Editing a minibinder against PyrR

The target is the bifunctional protein PyrR from Macrococcus caseolyticus.

Target sequence: MDKRIILDDKAIDRTLTRIAHEILENNKGAHDLVLLGIRTRGIYLAQRIQSKIEKIDGITVPTGVLDVTQYRDDITDRVSQDVVAYKIDTDMNNRHVVIVDDVLYTGRTVRASLDAILDHVRPKRISLATLIDRGHRELPIRADFIGKNIPTALSEEIVVMLDEVDDKTQVYIK

Starting binder: MNKEKLKEIVDEFTEKVFEHIKKYPNGKASIFLVVTDKDGEVVSSIAYKVKINDEFLELLAEYMEKLLKVVDER

Predicted structure:
Amino acid sequence: MDKRIILDDKAIDRTLTRIAHEILENNKGAHDLVLLGIRTRGIYLAQRIQSKIEKIDGITVPTGVLDVTQYRDDITDRVSQDVVAYKIDTDMNNRHVVIVDDVLYTGRTVRASLDAILDHVRPKRISLATLIDRGHRELPIRADFIGKNIPTALSEEIVVMLDEVDDKTQVYIK
Amino acid sequence: MNKEKLKEIVDEFTEKVFEHIKKYPNGKASIFLVVTDKDGEVVSSIAYKVKINDEFLELLAEYMEKLLKVVDER
């Protein structure tokens, strides 16, 4: 397996610090912010951003999870739909919700997440933060806060590793 | 009302619901739960899409009983 390291742990840490500052600047503080991390690695990225915001502003931003599950249709053996659940320990109405993901690809996971949120609540605003934008959007969905743009060939894969689940923090392309 | 105990029950329920979704994918029932404390403050806000079958109804009944015990304790 040939792989090329794009971001090491220190670069990721600096990038998430920059994203935390950008979110705070865009929102003019932290008081109405909510973070929703897309499982699996988006959750840990959201938690890291939460910690950085707390260090900057002294406020613990409510942080929840979005769980997006793709299931194969038994008949066609293809992914039939995204099933999205979320959990957050605060009211999201009239708040600025920032969805956090590790890699933005086609935009379909983000679209499913938006549908799930908007079915039941009326946030004041929804924004997207992603560590990597790899291109190949199939929907008009862009991140508001981007770690790094890494245009990829269709055959290439971006892999994000985080110590919380992978015992190493890095981003590589393979 | 013990907010930490409410959160613990909701977290456990959520894990069981995810197991149910994995077992019965493509469920279409939309469930939205908001759990509040006695002062009306939101403790948890949860949304799922699940298959409603006897197994889910038993799961739901179990966790409603757990929540009622916390509400009734003083």
């Amino acid at each position: 397996m040939d792989k090329r390291i794009i971001l090491d742990d220190k670069a990721i840490d600096r990038t998430l610090t920059r994203i935390a500052h950008e979110i705070l600047e865009n929102n003019k503080g932290a008081h109405d912010l909510v973070l929703l991390g897309i499982r699996t690695r988006g959750i840990y990225l959201a938690q890291r951003i939460q910690s950085k915001i707390e260090k900057i502003d002294g406020i613990t931003v409510p942080t929840g999870v979005l769980d997006v599950t793709q299931y194969r249709d038994d008949i066609t053996d293809r992914v039939s739909q995204d099933v999205v659940a979320y959990k957050i320990d605060t009211d999201m109405n009239n708040r600025h919700v920032v969805i956090v993901d590790d890699v933005l690809y086609t935009g379909r996971t983000v679209r499913a997440s938006l549908d799930a949120i908007l079915d039941h609540v009326r946030p004041k605003r929804i924004s997207l933060a992603t560590l990597i934008d790899r291109g190949h959007r199939e929907l008009p969905i862009r991140a508001d806060f981007i770690g790094k743009n890494i245009p990829t060939a269709l055959s290439e894969e971006i892999v994000v590793m985080l110590d919380e689940v992978d015992d190493k923090t890095q981003v590589y392309i393979k | 009302m013990n907010k930490e105990k409410l959160k613990e029950i909701v977290d456990e329920f959520t894990e069981k619901v995810f197991e149910h979704i994995k077992k019965y994918p493509n469920g279409k029932a939309s469930i939205f739960l908001v759990v509040t404390d006695k002062d009306g403050e939101v403790v948890s806000s949860i949304a799922y899409k699940v298959k409603i079958n006897d197994e889910f109804l038993e799961l739901l009944a179990e966790y409603m009983e757990k929540l009622l015990k916390v509400v009734d304790e003083r």

Every structure and every effect on binding described here comes from computation, not from experiment.

Would P25I/V42H, both in loops, make the starting binder better?

Result: Probably not; it looks worse. Neither the start nor this mutant can be placed reliably on the target, so contacts cannot explain the drop. The start remains the working design.

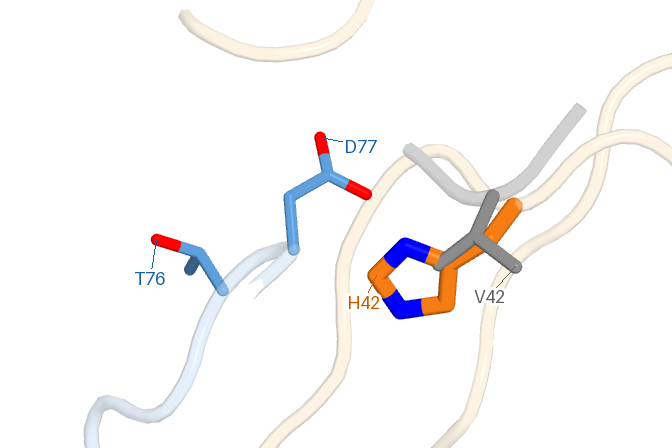
V42H with the old binder laid onto the new pose, the old side chain gray, the new one orange and target T76 and D77 blue. Only one of the repeated predictions is pictured each time, with dashes for its possible hydrogen bonds; the text follows the consensus of the predictions, so the two can differ.

Does F32W, in the binder's first strand, weaken or strengthen the association?

Result: It is predicted to do neither. The tryptophan is modelled hydrogen-bonding to target Y86 and resting against H120, yet these plausible contacts bring no clear gain. The edit is left behind.

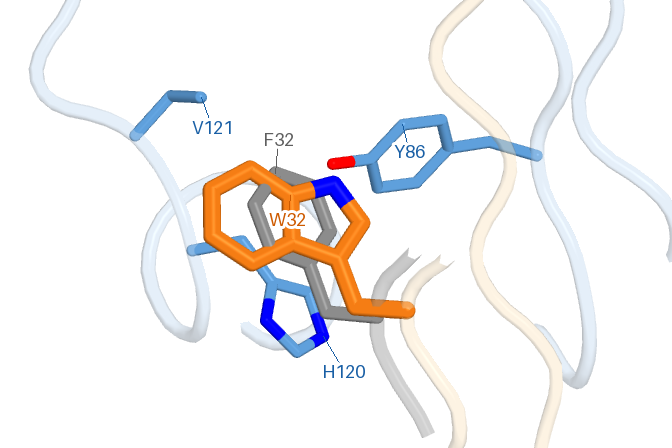
F32W with target Y86, H120 and V121.

Does the F18N/G27E mutant, edited in the first helix and a loop, bind more tightly than the working design?

Result: No, less tightly, by prediction. There is no dependable binding arrangement to interpret. Asparagine is a poor helix former, which may contribute, but either edit could be responsible.

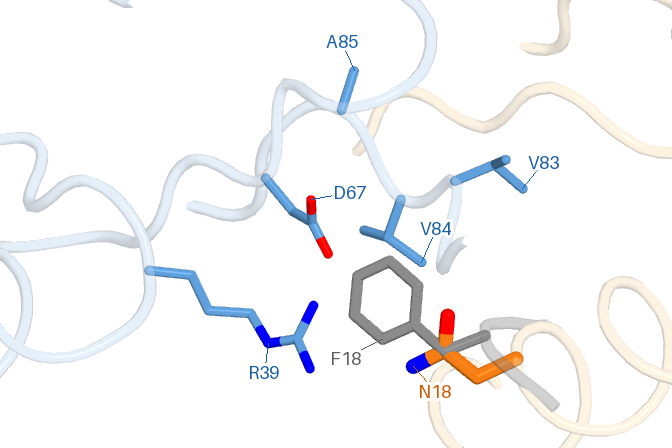
F18N with target R39, D67, V83, V84 and A85.

Would D11S/S44N, in the first helix and second strand, improve the binder?

Result: Probably not; it looks worse. Exchanging these polar side chains leaves the binder's placement uncertain, so no contact accounts for the loss.

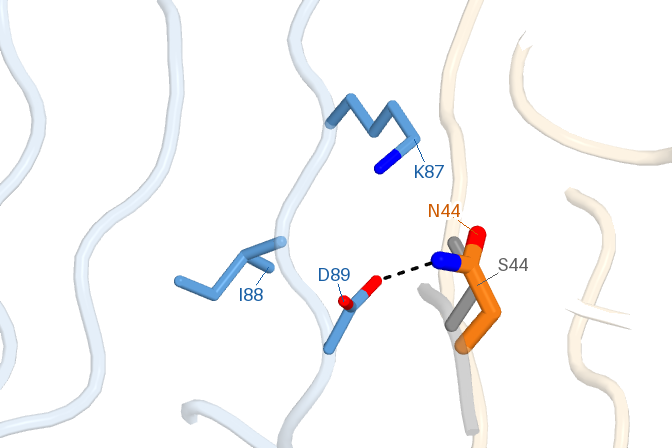
S44N with target K87, I88 and D89.

Does T14W/F18L, both in the first helix, weaken or strengthen the association?

Result: It strengthens the predicted association greatly. The binder now has a well-defined position, with W14 lying against target V65, A85, Y86 and K87, and L18 against target D67. A broad ring probably covers this strand surface better than threonine can, and the smaller leucine a turn away may give it room, though the two contributions cannot be separated. This mutant becomes the working design.

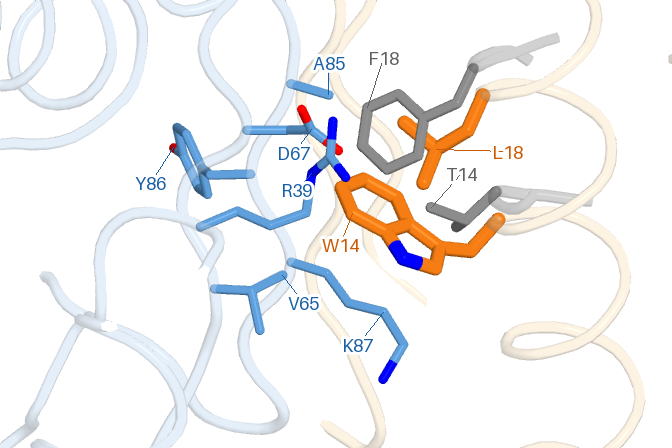
T14W/F18L with target R39, V65, D67, A85, Y86 and K87.

Does K7I/K49M, in the first helix and second strand, give tighter binding than the working design?

Result: No, the computed binding is weaker. Binder K7 had a salt bridge to target D89, while binder K49 had one to target D82 and a backbone hydrogen bond to V84. Their uncharged replacements only graze the target. Binder D11 no longer sits close to the like charge of target D89, but that relief apparently does not repay the lost bonds.

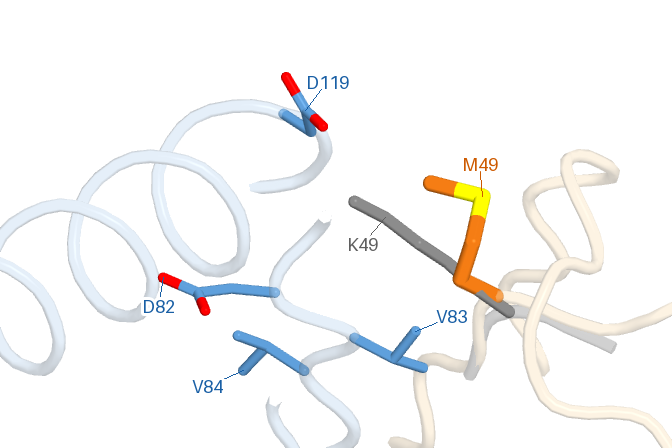
K49M with target D82, V83, V84 and D119.

Would W14L/F32T, in the first helix and first strand, make the binder better?

Result: Probably not; it looks far worse. The binder gives up both the ring covering the target patch around A85 and the ring against target H120, and no longer settles convincingly. The smaller side chains presumably cover too little surface.

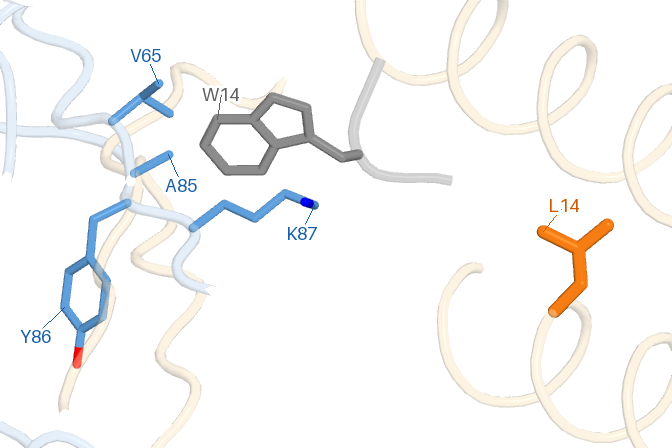
W14L, laid onto the earlier design's pose, with target V65, A85, Y86 and K87.

Does V10W/K49A, in the first helix and second strand, weaken or strengthen the association?

Result: It weakens it sharply in the model, and the placement becomes unreliable. Binder V10 only brushed target K87, and tryptophan may not fit there. Alanine at 49 cannot keep the salt bridge to target D82. Either could be costly.

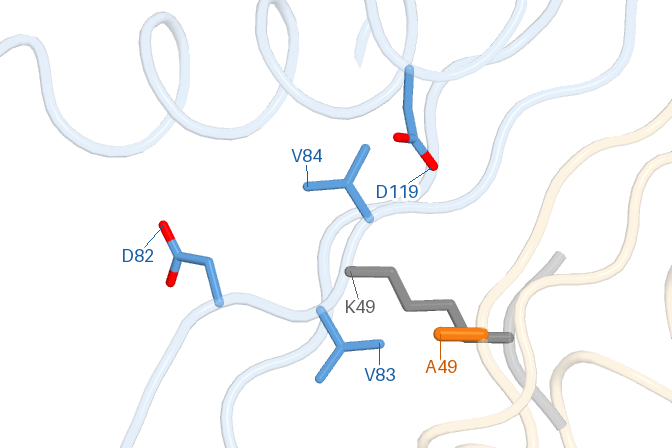
K49A with target D82, V83, V84 and D119.

Does the L18F/S44R mutant, also edited in the first helix and second strand, bind more tightly than the working design?

Result: No, it is expected to bind far less tightly, with no clear position on the target. Binder L18 lay against target D67, and binder S44 hydrogen-bonded to target D89. Arginine might seem a natural partner for that aspartate, but both replacements add bulk, and either may crowd the interface.

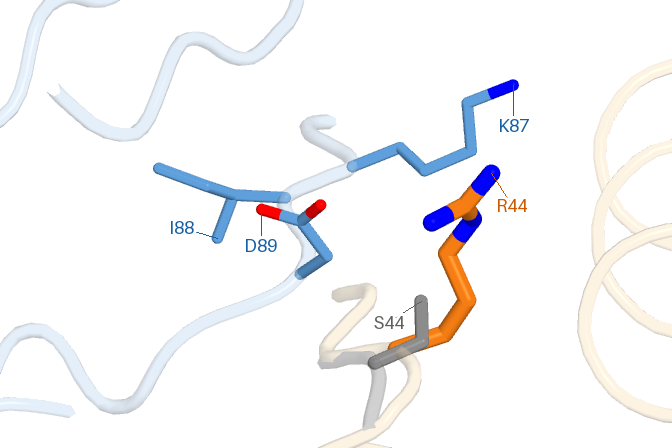
S44R with target K87, I88 and D89.

Would W14Y, in the first helix, make the binder better?

Result: Probably, yes. Tyrosine keeps the contacts with target V65, A85, Y86 and K87, and also touches and hydrogen-bonds to D67. Next door, binder E15 gains a salt bridge to target R39. A ring tipped with a hydroxyl seems well suited to a packing surface with an acid at its edge. The working design now carries Y14 and L18.

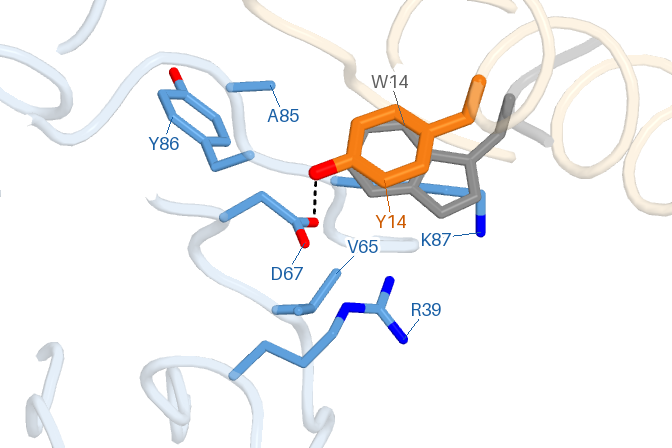
W14Y with target R39, V65, D67, A85, Y86 and K87.

Does S45D, in the second strand, weaken or strengthen the association?

Result: It weakens the predicted association greatly. The backbone hydrogen bond to target I88 survives, and the aspartate adds hydrogen bonds to target Y86 and H120, along with packing against Y86. However, binder S30 loses its own bond to H120. That loss, and the cost of partly burying a charge, may outweigh the new contacts.

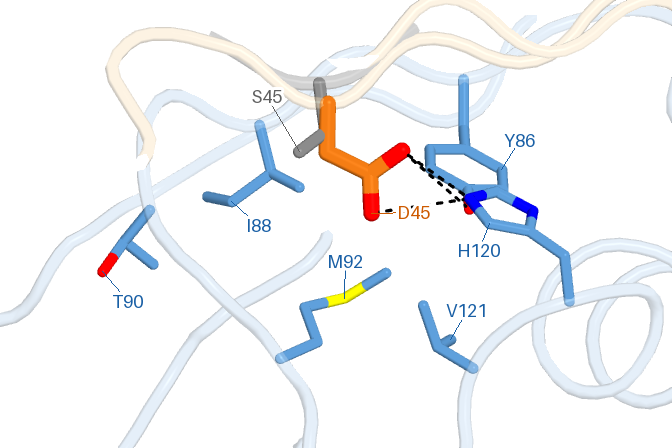
S45D with target Y86, I88, T90, M92, H120 and V121.

Does F32K/S44P, with an edit in each of the first and second strands, give tighter binding than the working design?

Result: No, the modelled binding is much weaker. Binder F32 lay against target H120 and V121; lysine loses V121 but keeps H120 and hydrogen-bonds to its backbone. Binder A47 also gains contact with H120. Proline at 44 gives up the hydrogen bond to target D89 and only skims I88 and D89. Lacking a backbone NH, it may also distort the strand that pairs with the target.

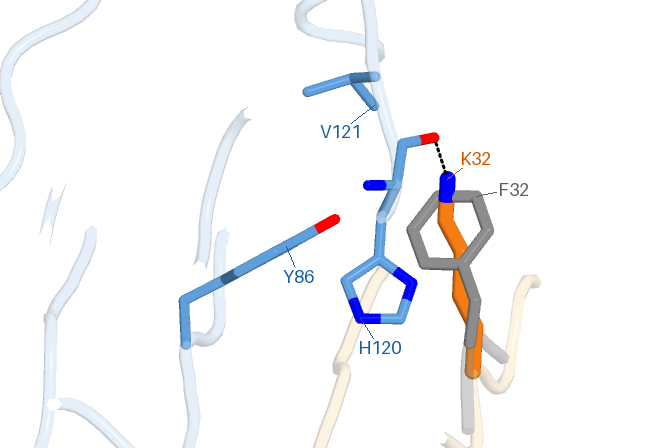
F32K with target Y86, H120 and V121.

Would Y14V/V43R, in the first helix and second strand, improve the binder?

Result: Probably not; it looks far worse, and no trustworthy placement remains. Valine can supply neither tyrosine's broad packing nor its hydrogen bond to target D67. Binder V43 made only faint contact with target D89, so the missing ring is the likelier cause, though arginine may contribute.

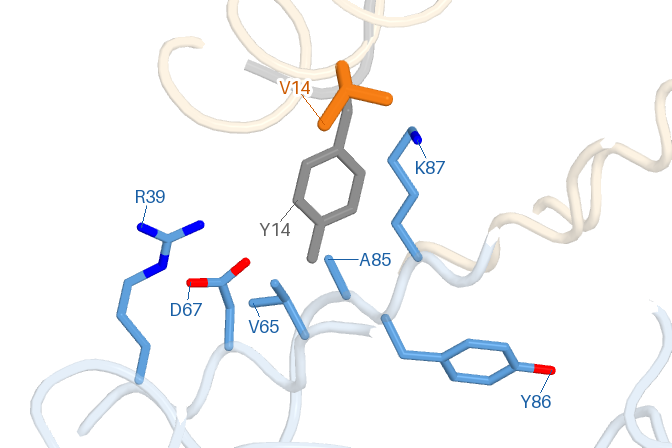
Y14V with target R39, V65, D67, A85, Y86 and K87.

Does F32K/I46A, in the first and second strands, weaken or strengthen the association?

Result: It strengthens it, by prediction. Binder K32 again trades contact with target V121 for a hydrogen bond to the H120 backbone, and A46 touches target K87 as isoleucine did. Binder Y14 gains a hydrogen bond to the backbone of target A85, while binder A47 and K49 now meet target H120 and V84, respectively. Binder Y48 loses contact with A85.

The smaller alanine may let the surfaces settle closer, but neither edit is tested alone. Since lysine is tolerated here, proline probably caused the earlier F32K/S44P setback. F32K and I46A both join the working design.

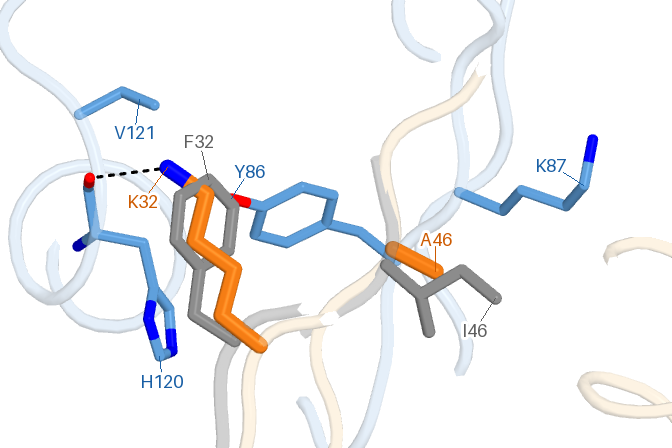
F32K/I46A with target Y86, K87, H120 and V121.

Does the Y14E/K49R mutant, edited in the first helix and second strand, bind more tightly than the working design?

Result: No, it is predicted to bind far less tightly, and its position becomes uncertain. Arginine preserves the charge that paired with target D82, whereas glutamate removes the ring and would put a negative charge beside target D67. That makes Y14E the more plausible cause.

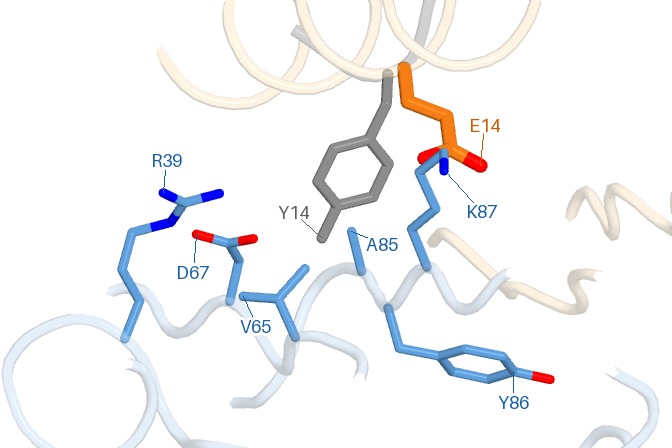
Y14E, laid onto the earlier design's pose, with target R39, V65, D67, A85, Y86 and K87.

The best design overall is the start with T14Y/F18L/F32K/I46A. Its interface is modelled with confidence, and its predicted binding is far better than the start's.

Final binder: MNKEKLKEIVDEFYEKVLEHIKKYPNGKASIKLVVTDKDGEVVSSAAYKVKINDEFLELLAEYMEKLLKVVDER

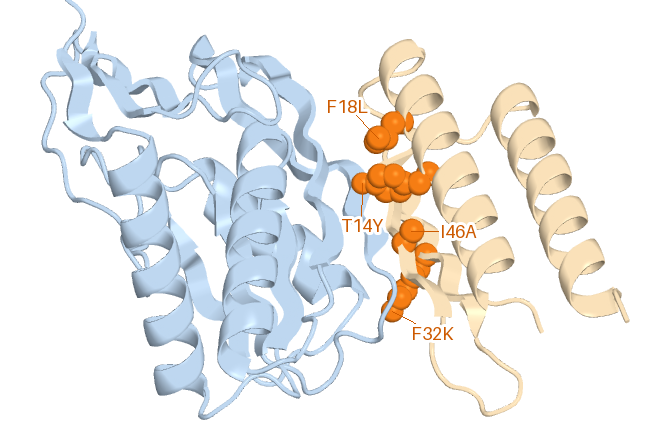
The final complex, with the target pale blue, the binder pale orange and side chains that differ from the start as orange spheres.

What, then, does PyrR want from a binder? The predictions favor a strand that pairs with the target's own, with the backbones of binder S45, A47 and K49 bonded to target I88, Y86 and V84. On the neighbouring helix they favor an aromatic residue at 14, best of those tried a tyrosine, which covers target V65 and A85 to K87 while bonding to D67. Leucine at 18 and the combination of K32 with A46 are favored too, although each arrived in a paired edit.

Around this core, the favored design matches charges: binder K49 with target D82, D11 with target K87, E15 with target R39, and K7 beside target D89. Binder S30 and K32 hydrogen-bond to target H120, and binder S44 to target D89. The predictions disfavor aspartate at 45 and, on the less direct evidence of paired edits, a nonaromatic residue at 14, proline or larger side chains at 44, and loss of the positive charges at 7 and 49.